Our target was a tetratricopeptide repeat protein from Nostoc, possibly a single domain of it: MAIRLTDTPKVPTLTAEDFFNQGLDKQKKGDLQGAITAYTEAIRLNPNFAPAYYNRGVVRTELGDKKGAITDLQQAADIFKQQGKIEDYQKALEIINQLQK

Our starting binder was a nanobody of 117 residues: QVQLQESGGGLVQPGGSLRLSCAASGSDTIFNSMGWYRQAPGKQRELVAAIVGSVITKYADSVKGRFTISRDNAKNTVYLQMNSLKPEDTAVYYCTASDIAPSEKYWGQGTQVTVSS

In silico complex, binder last:
């Protein structure tokens, strides 16, 4: 097994943001399962990417997965709070509150 | 660059119905939250209805059972069906759309709803 000195191939590597943007497009087009897959990949690449948790939570609500949605929205809320993004934190909490009624 | 365009306002008799529409343009993103506020003369602007995705809704107590918010994500459009209208519903109605990270809120220019005999 040999490692080349020229380092890894220069094929563009998709980022968490790239998969998040794919999720946005799929969500807008109504491909809800595809959106979940894309947001899940964004989270895998960056486990602190709050927008991906937030949007996956919203899509899970659309699909009737209330428990999964609350889990995702709570994770987004925790990250937003840690980052000092108070408005985004409050938006996530409001959705959780509506889902628990 | 994001622009919200309301339509569907007008003059209607008490007990009548109107349907407001608001289309968002200038962005290819989906707005997770959209909604409607209203402001009557001499009063503070108040929330009428909000929707997250297509299923999570919130209504002001004064409009519950009479107004229904909905949206079409493919058209980036939110609707407000207003039934059983009362004179106290007279106001300018403003469309809103919001995003997260960063938190941004956009407002339409408003559309007048007048409920009078």
């Amino acid at each position: 097994m040999a490692i080349r000195l020229t380092d890894t191939p220069k094929v563009p590597t998709l980022t968490a943001e790239d998969f998040f943007n794919q999720g946005l497009d799929k969500q807008k087009k109504g491909d809800l399962q595809g959106a979940i897959t894309a947001y899940t990949e964004a989270i895998r690449l960056n486990p602190n990417f709050a927008p991906a948790y937030y949007n996956r939570g919203v899509v899970r609500t659309e699909l009737g997965d209330k428990k999964g949605a609350i889990t995702d929205l709570q994770q987004a809320a925790d990250i937003f709070k840690q980052q000092g993004k108070i408005e985004d934190y409050q938006k996530a909490l409001e959705i959780i509150n509506q889902l628990q009624k | 660059q994001v622009q919200l365009q309301e339509s569907g306002g007008g003059l209607v008799q008490p007990g009548g119905s109107l349907r407001l529409s608001c289309a968002a343009s200038g962005s290819d993103t989906i707005f997770n939250s959209m909604g409607w506020y209203r402001q009557a003369p001499g009063k503070q602007r108040e929330l009428v209805a909000a929707i997250v995705g297509s299923v999570i809704t919130k209504y002001a107590d004064s409009v519950k059972g009479r107004f229904t918010i909905s949206r079409d994500n493919a058209k980036n459009t939110v609707y407000l069906q207003m039934n059983s209208l009362k004179p106290e519903d007279t106001a300018v109605y403003y469309c809103t759309a919001s995003d997260i990270a960063p938190s941004e809120k956009y407002w339409g220019q408003g559309t007048q709803v007048t409920v009078s005999s």

The site lay across the target's helices. The binder's CDR1 loop met target Q27, K28, Y54 and N55. CDR2 covered a partly hydrophobic patch around target V58, T61 and I95, flanked by E62 and E94, and CDR3 reached target P51, F80, D88 and K91. Residue numbers simply run along each chain, without an antibody numbering scheme.

Every structure and binding outcome here was computed from a modelled interface, and none was measured. In each round, a script made substitutions in the best design so far, which I'll call the current lead.

In round one, S98D was a predicted gain for binding. This CDR3 serine had only grazed target K91. The aspartate packed against it, and binder E104 gained a backbone hydrogen bond to the same lysine. An acid is a natural neighbour for lysine, but no salt bridge appeared, so the benefit may have come from how the loop settled. The variant became the current lead.

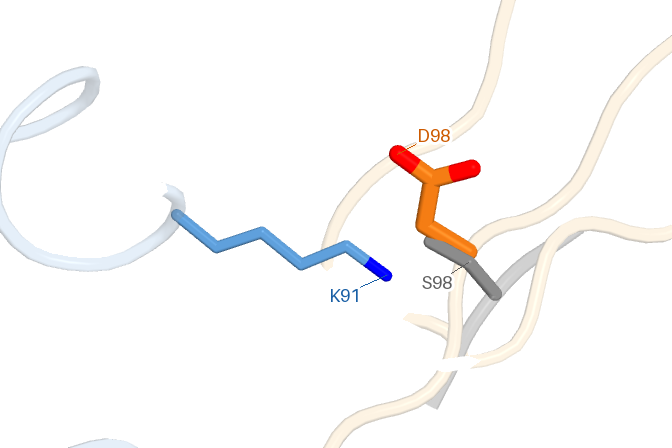
S98D beside target K91, with the old side chain in gray, the new one in orange and the target in blue. Each close-up shows one of several predicted models, with close polar atoms joined by dashes; only those that persist from model to model count as bonds in the text.

For round two, G53V+D98E, the model reported improved binding. In CDR2, valine put a hydrophobic side chain against target V58 and I95, where glycine had made little contact. In CDR3, the longer glutamate formed a salt bridge with target K91. Meanwhile, binder N32 traded its hydrogen bonds to target Q27 and N55 for one to Y54. Either substitution could have supplied the gain, and both were carried forward.

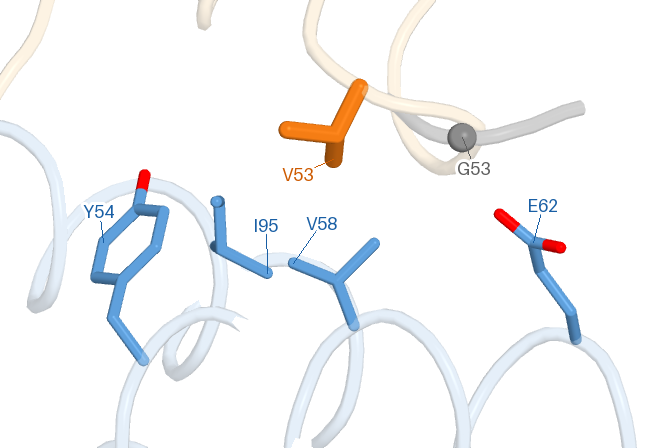
G53V among target Y54, V58, E62 and I95.

With I56T+I100Y in round three, the binder was predicted to hold far more loosely, and it had no reliable pose. Binder I56 had rested on target E94 and Q98, and binder I100 on target Y54, F80, D88 and K91. Threonine may have offered too little hydrophobic surface, or tyrosine too much bulk. Neither was kept.

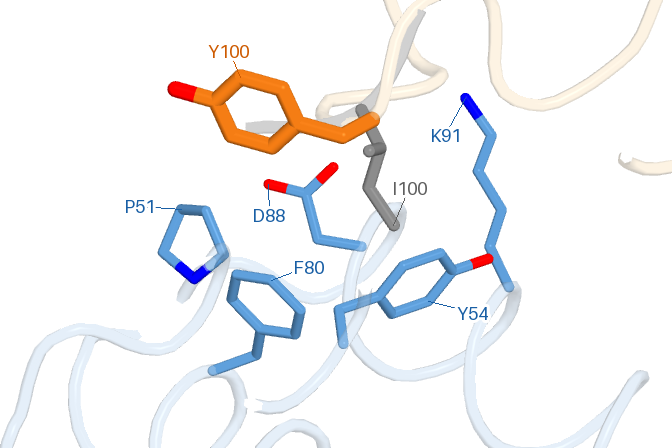
I100Y laid onto the earlier pose, with target P51, Y54, F80, D88 and K91.

In round four, S54T+I56M was a large predicted loss. Both CDR2 positions kept their partners, threonine against target E62 and methionine against target E94 and Q98. Elsewhere, binder N32 lost its packing on target Y54, and binder V55 left target L99. Those modest changes hardly explained so large a drop. The current lead stood.

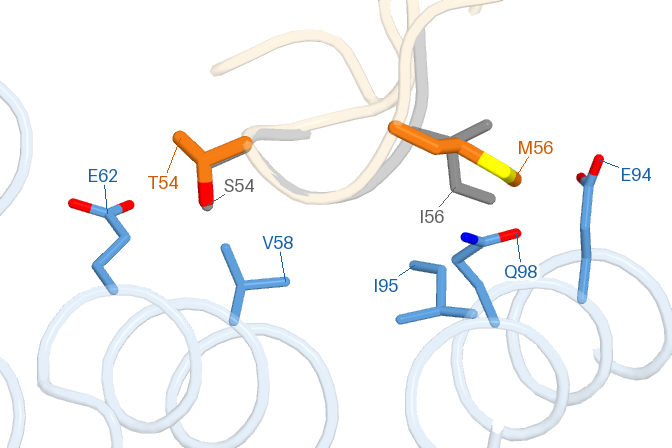
S54T+I56M near target V58, E62, E94, I95 and Q98.

The model's verdict on round five, D28L+P102M+S103V, was severely impaired binding, with no trustworthy placement of the binder. Its D28 had made a backbone hydrogen bond to target K28, its P102 had brushed target D88, and its S103 had hydrogen-bonded to target D88 and K91. Larger hydrophobic groups plausibly fitted these charged surroundings poorly, and the set was dropped.

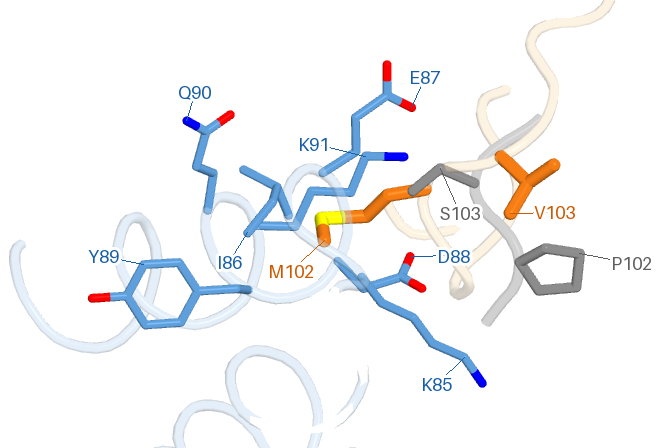
P102M+S103V laid onto the earlier pose, along target K85 through K91.

Round six, K58L+S103D, gave a binder expected to bind much more weakly, and its pose was uncertain. Leucine could not keep the salt bridge from binder K58 to target E94. Aspartate at binder position 103 would have brought extra bulk and a negative charge beside target E87 and D88. Either might have hurt, and both were discarded.

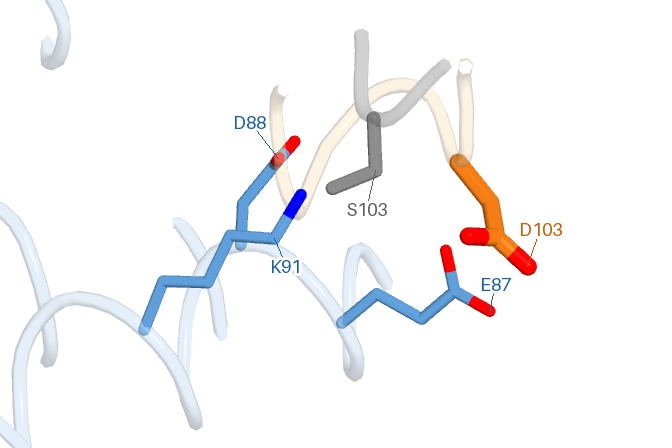
S103D laid onto the earlier pose, beside target E87, D88 and K91.

In round seven, I30W+V53G+P102K was a computed gain, and the pose shifted. In CDR1, tryptophan laid a broader surface on target L24, Q27 and K28, the same residues isoleucine had covered. Returning binder position 53 to glycine gave up the valine's packing, and the new CDR3 lysine found no lasting partner. Binder N32 recovered its hydrogen bonds to target Q27 and N55, while binder V52 reached target Y54. No single substitution could take the credit, and all three entered the current lead.

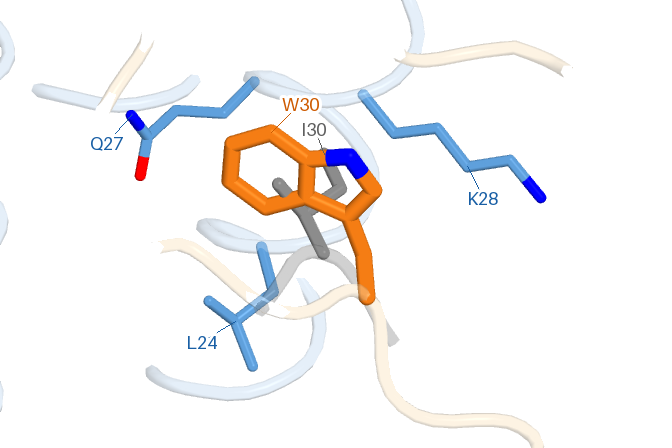
I30W against target L24, Q27 and K28, with the old binder laid onto the new pose.

For round eight, T29G+S54G+T57D, the model reported weaker binding. Binder T29 had scarcely touched target L24, and binder positions 54 and 57 kept their backbone hydrogen bonds to target E62 and Q98. The contacts therefore offered little explanation, though two new glycines may have made the loops too flexible. The current lead stayed.

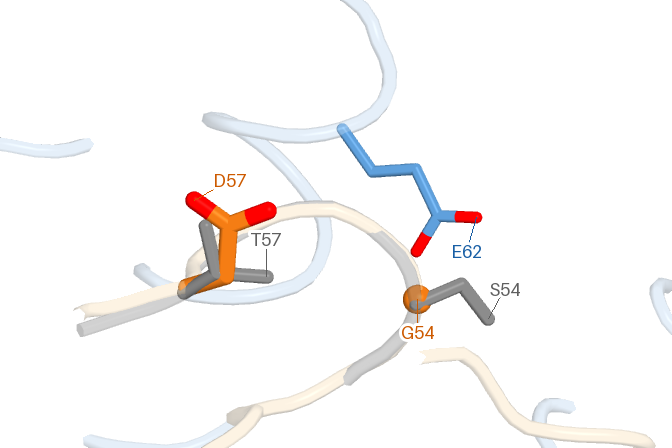
S54G+T57D with target E62.

With W30Y+T57K in round nine, the binder was predicted to bind about as well as the current lead. Tyrosine covered target L24, Q27 and K28 as tryptophan had. Lysine retained the hydrogen bond to target Q98, as one might expect of a bond made through the backbone. Neither substitution was adopted.

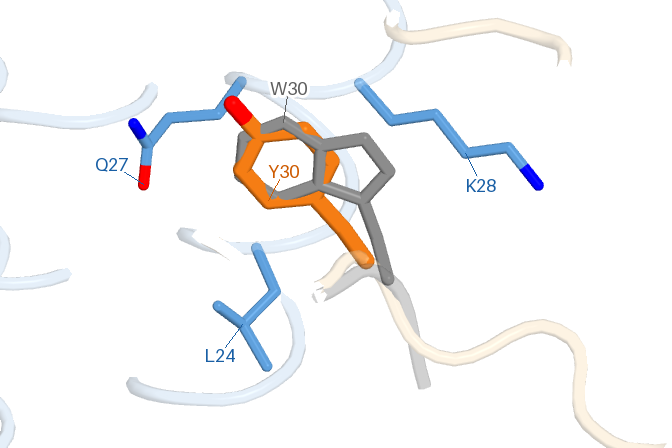
W30Y against target L24, Q27 and K28.

In round ten, S103G was neutral for predicted binding. Glycine gave up the serine's hydrogen bond to target D88, and binder S54 also lost its backbone bond to target E62. Apparently neither bond was essential in this pose. The current lead kept its serine.

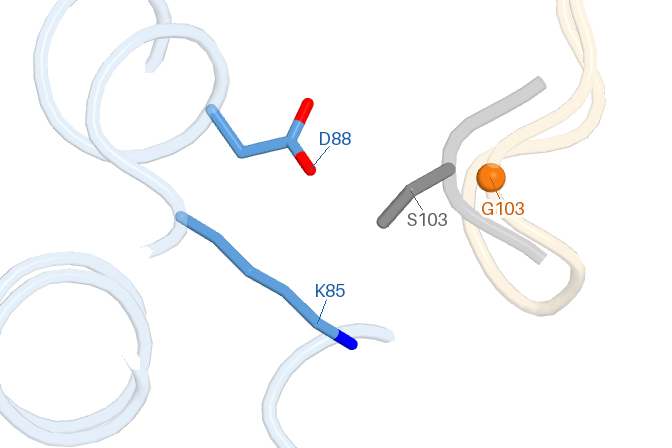
S103G near target K85 and D88.

The calculation for round eleven, G53A+S103T, showed sharply impaired binding and no dependable pose. Binder G53 had sat at the edge of target V58 and E62, and binder S103 had bonded to target D88. Each substitution added only a methyl group. Since position 53 had accepted valine in an earlier pose, crowding by a branched residue at 103 was a reasonable suspicion, though an unproven one. Both were dropped.

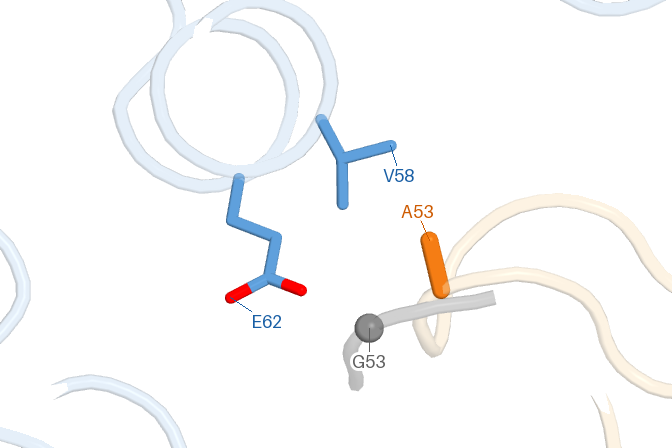
G53A beside target V58 and E62.

Round twelve, V52I, gave a binder expected to bind much like the current lead. This CDR2 valine had packed against target Y54 and V58, whereas isoleucine lay against target V58 and I95. That looked like an even exchange within one hydrophobic patch, and valine stayed.

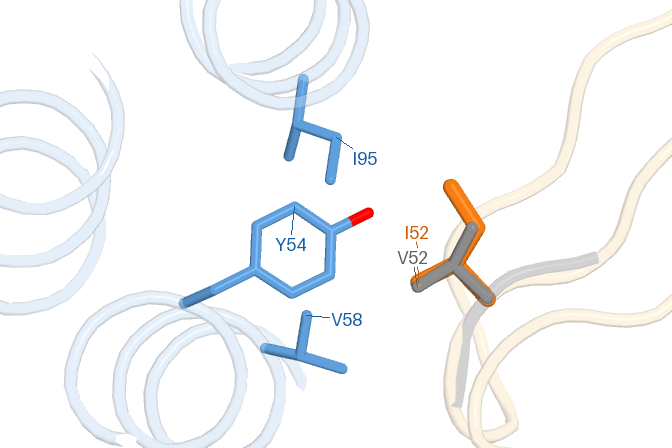
V52I among target Y54, V58 and I95.

In round thirteen, T29F+G53F+E98S was a heavy predicted loss, and the binder could not be placed with confidence. Binder T29 had only skimmed target L24, and binder G53 target V58 and E62, so there may have been no room for phenyl rings. Serine also removed the charge that had paired with target K91. The effects could not be separated, and nothing was kept.

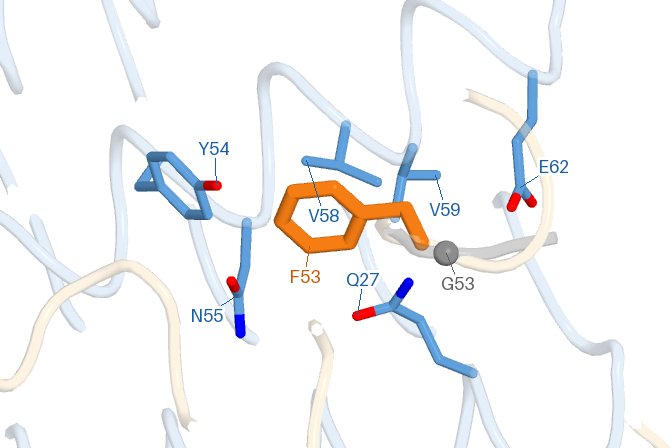
G53F laid onto the earlier pose, with target Q27, Y54, N55, V58, V59 and E62.

For round fourteen, W30Y alone, the model reported essentially unaltered binding. Tyrosine again rested on target L24, Q27 and K28, although binder I100 lost its contact with target P51. The smaller aromatic seemed to cover this patch adequately, but tryptophan remained in the current lead.

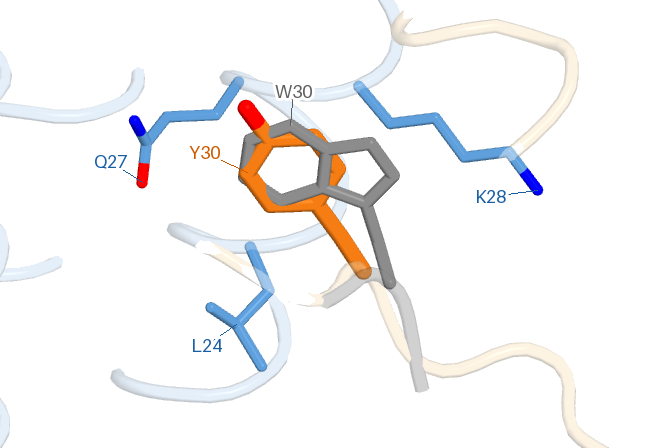
W30Y beside target L24, Q27 and K28.

With N32L+T57E+K58L in round fifteen, the binder was predicted to hold more loosely. At binder position 32, hydrogen bonds to target Q27 and N55 gave way to packing on Y54, N55 and V58. At binder position 58, the salt bridge to target E94 became simple packing, while the new glutamate kept the backbone bond to target Q98. Binder E98 also came close to the like-charged target D88. The added packing may not have repaid the lost polar pairings, and the variant was set aside.

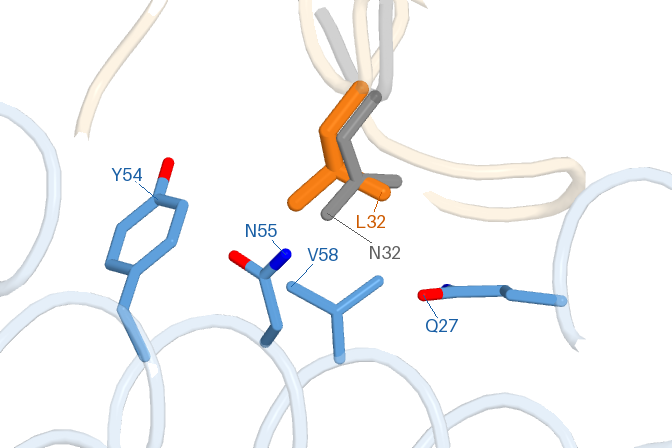
N32L among target Q27, Y54, N55 and V58.

In round sixteen, W30F+E98S was binding-neutral in the model. Phenylalanine took over the tryptophan's contacts with target L24, Q27 and K28, and serine replaced the salt bridge to target K91 with a hydrogen bond. This suggested that the lysine did not need a charged partner here. The current lead was unchanged.

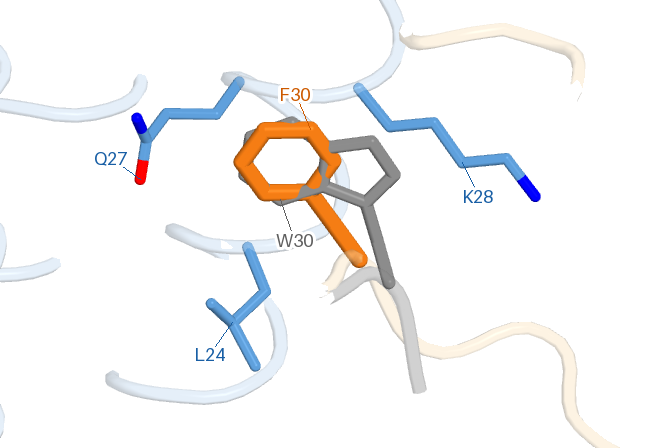
W30F against target L24, Q27 and K28.

The prediction for round seventeen, S54K+I56T+I100V, was greatly impaired binding. Lysine kept the backbone bond to target E62, but both isoleucine replacements lost reach. Threonine held target I95 and lost V58 and T61, while valine held target P51 and F80 and lost Y54. Like charges also drew together, binder E98 near target D88 and binder K105 near target K91. Thinner hydrophobic packing probably contributed, and the set was rejected.

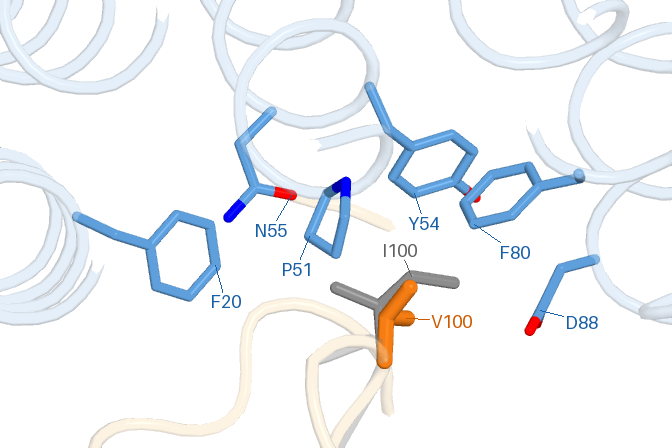
I100V among target F20, P51, Y54, N55, F80 and D88.

Round eighteen, S54L+T57D+I100R, gave a binder expected to bind far more weakly, with no credible pose. Binder S54 and T57 had made backbone bonds to target E62 and Q98, and binder I100 had nestled among target P51, Y54 and F80. A long, charged arginine seemed a poor match for that hydrophobic cluster, though it was not tested alone. The current lead held.

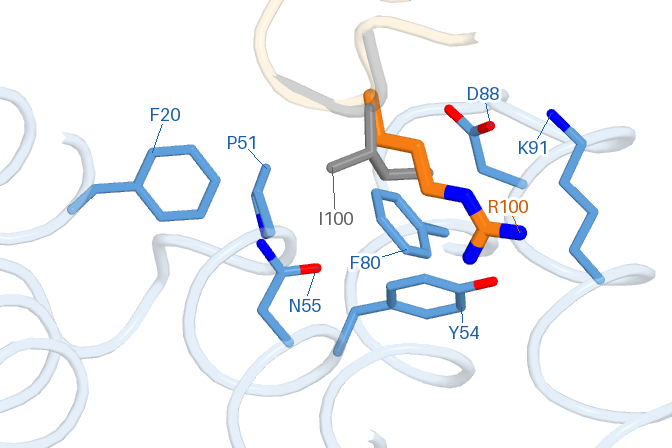
I100R laid onto the earlier pose, with target F20, P51, Y54, N55, F80, D88 and K91.

In round nineteen, E98T made little difference to predicted binding. Threonine only grazed target K91, where glutamate had formed a salt bridge. Because this substitution came alone, it was the clearest sign that the bridge added little in this pose. It was not adopted.

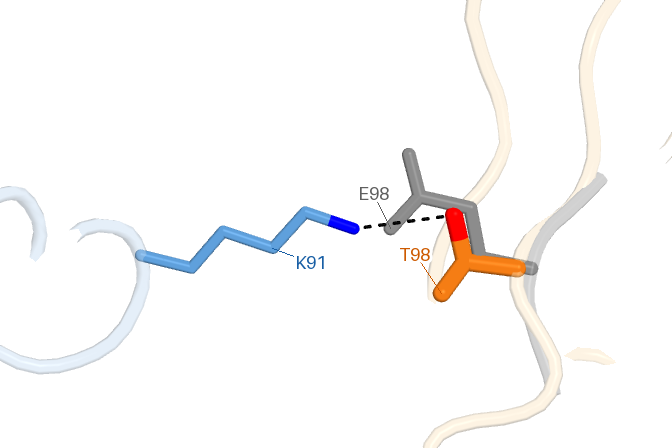
E98T beside target K91.

The best design overall was therefore the one from round seven. It differed from the start by I30W+S98E+P102K, and it had far better predicted binding and a confidently modelled interface.

Here is its sequence: QVQLQESGGGLVQPGGSLRLSCAASGSDTWFNSMGWYRQAPGKQRELVAAIVGSVITKYADSVKGRFTISRDNAKNTVYLQMNSLKPEDTAVYYCTAEDIAKSEKYWGQGTQVTVSS

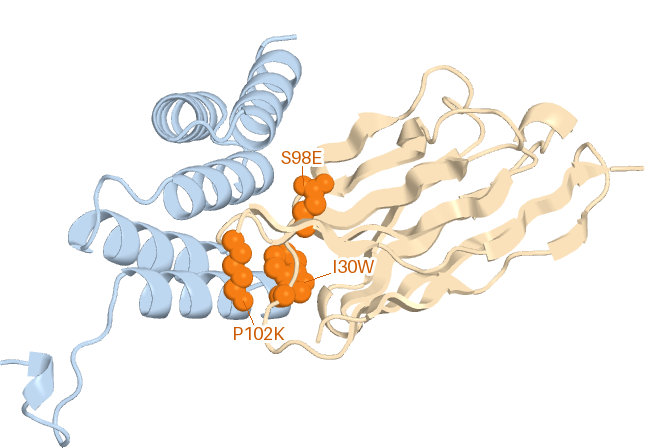
The final complex, with the target in pale blue, the binder in pale orange and the side chains that differ from the start as orange spheres.

So what did this target want from a binder? In CDR1, the predictions favored an aromatic residue at binder position 30 over target L24, Q27 and K28, with tryptophan, tyrosine and phenylalanine serving about equally. They also favored keeping binder N32 to hydrogen-bond with target Q27 and N55. In CDR2, they favored valine or isoleucine at 52 and isoleucine at 56 against the patch around target V58 and I95, with binder K58 facing target E94. In CDR3, they favored binder I100 among target P51, Y54 and F80, with binder A101 alongside on target F20 and P51.

Other binder positions were more forgiving. An acid at 98 helped early, but serine or threonine later did about as well, and position 103 accepted serine or glycine.

The predictions argued against shrinking the binder's isoleucines at 56 and 100, putting bulk or charge at 100, placing large rings at 29 and 53, exceeding serine's size at 103, and swapping the polar residues at 32 and 58 for leucine. All of those warnings came from combined substitutions, so each position's share of the predicted loss remained an inference.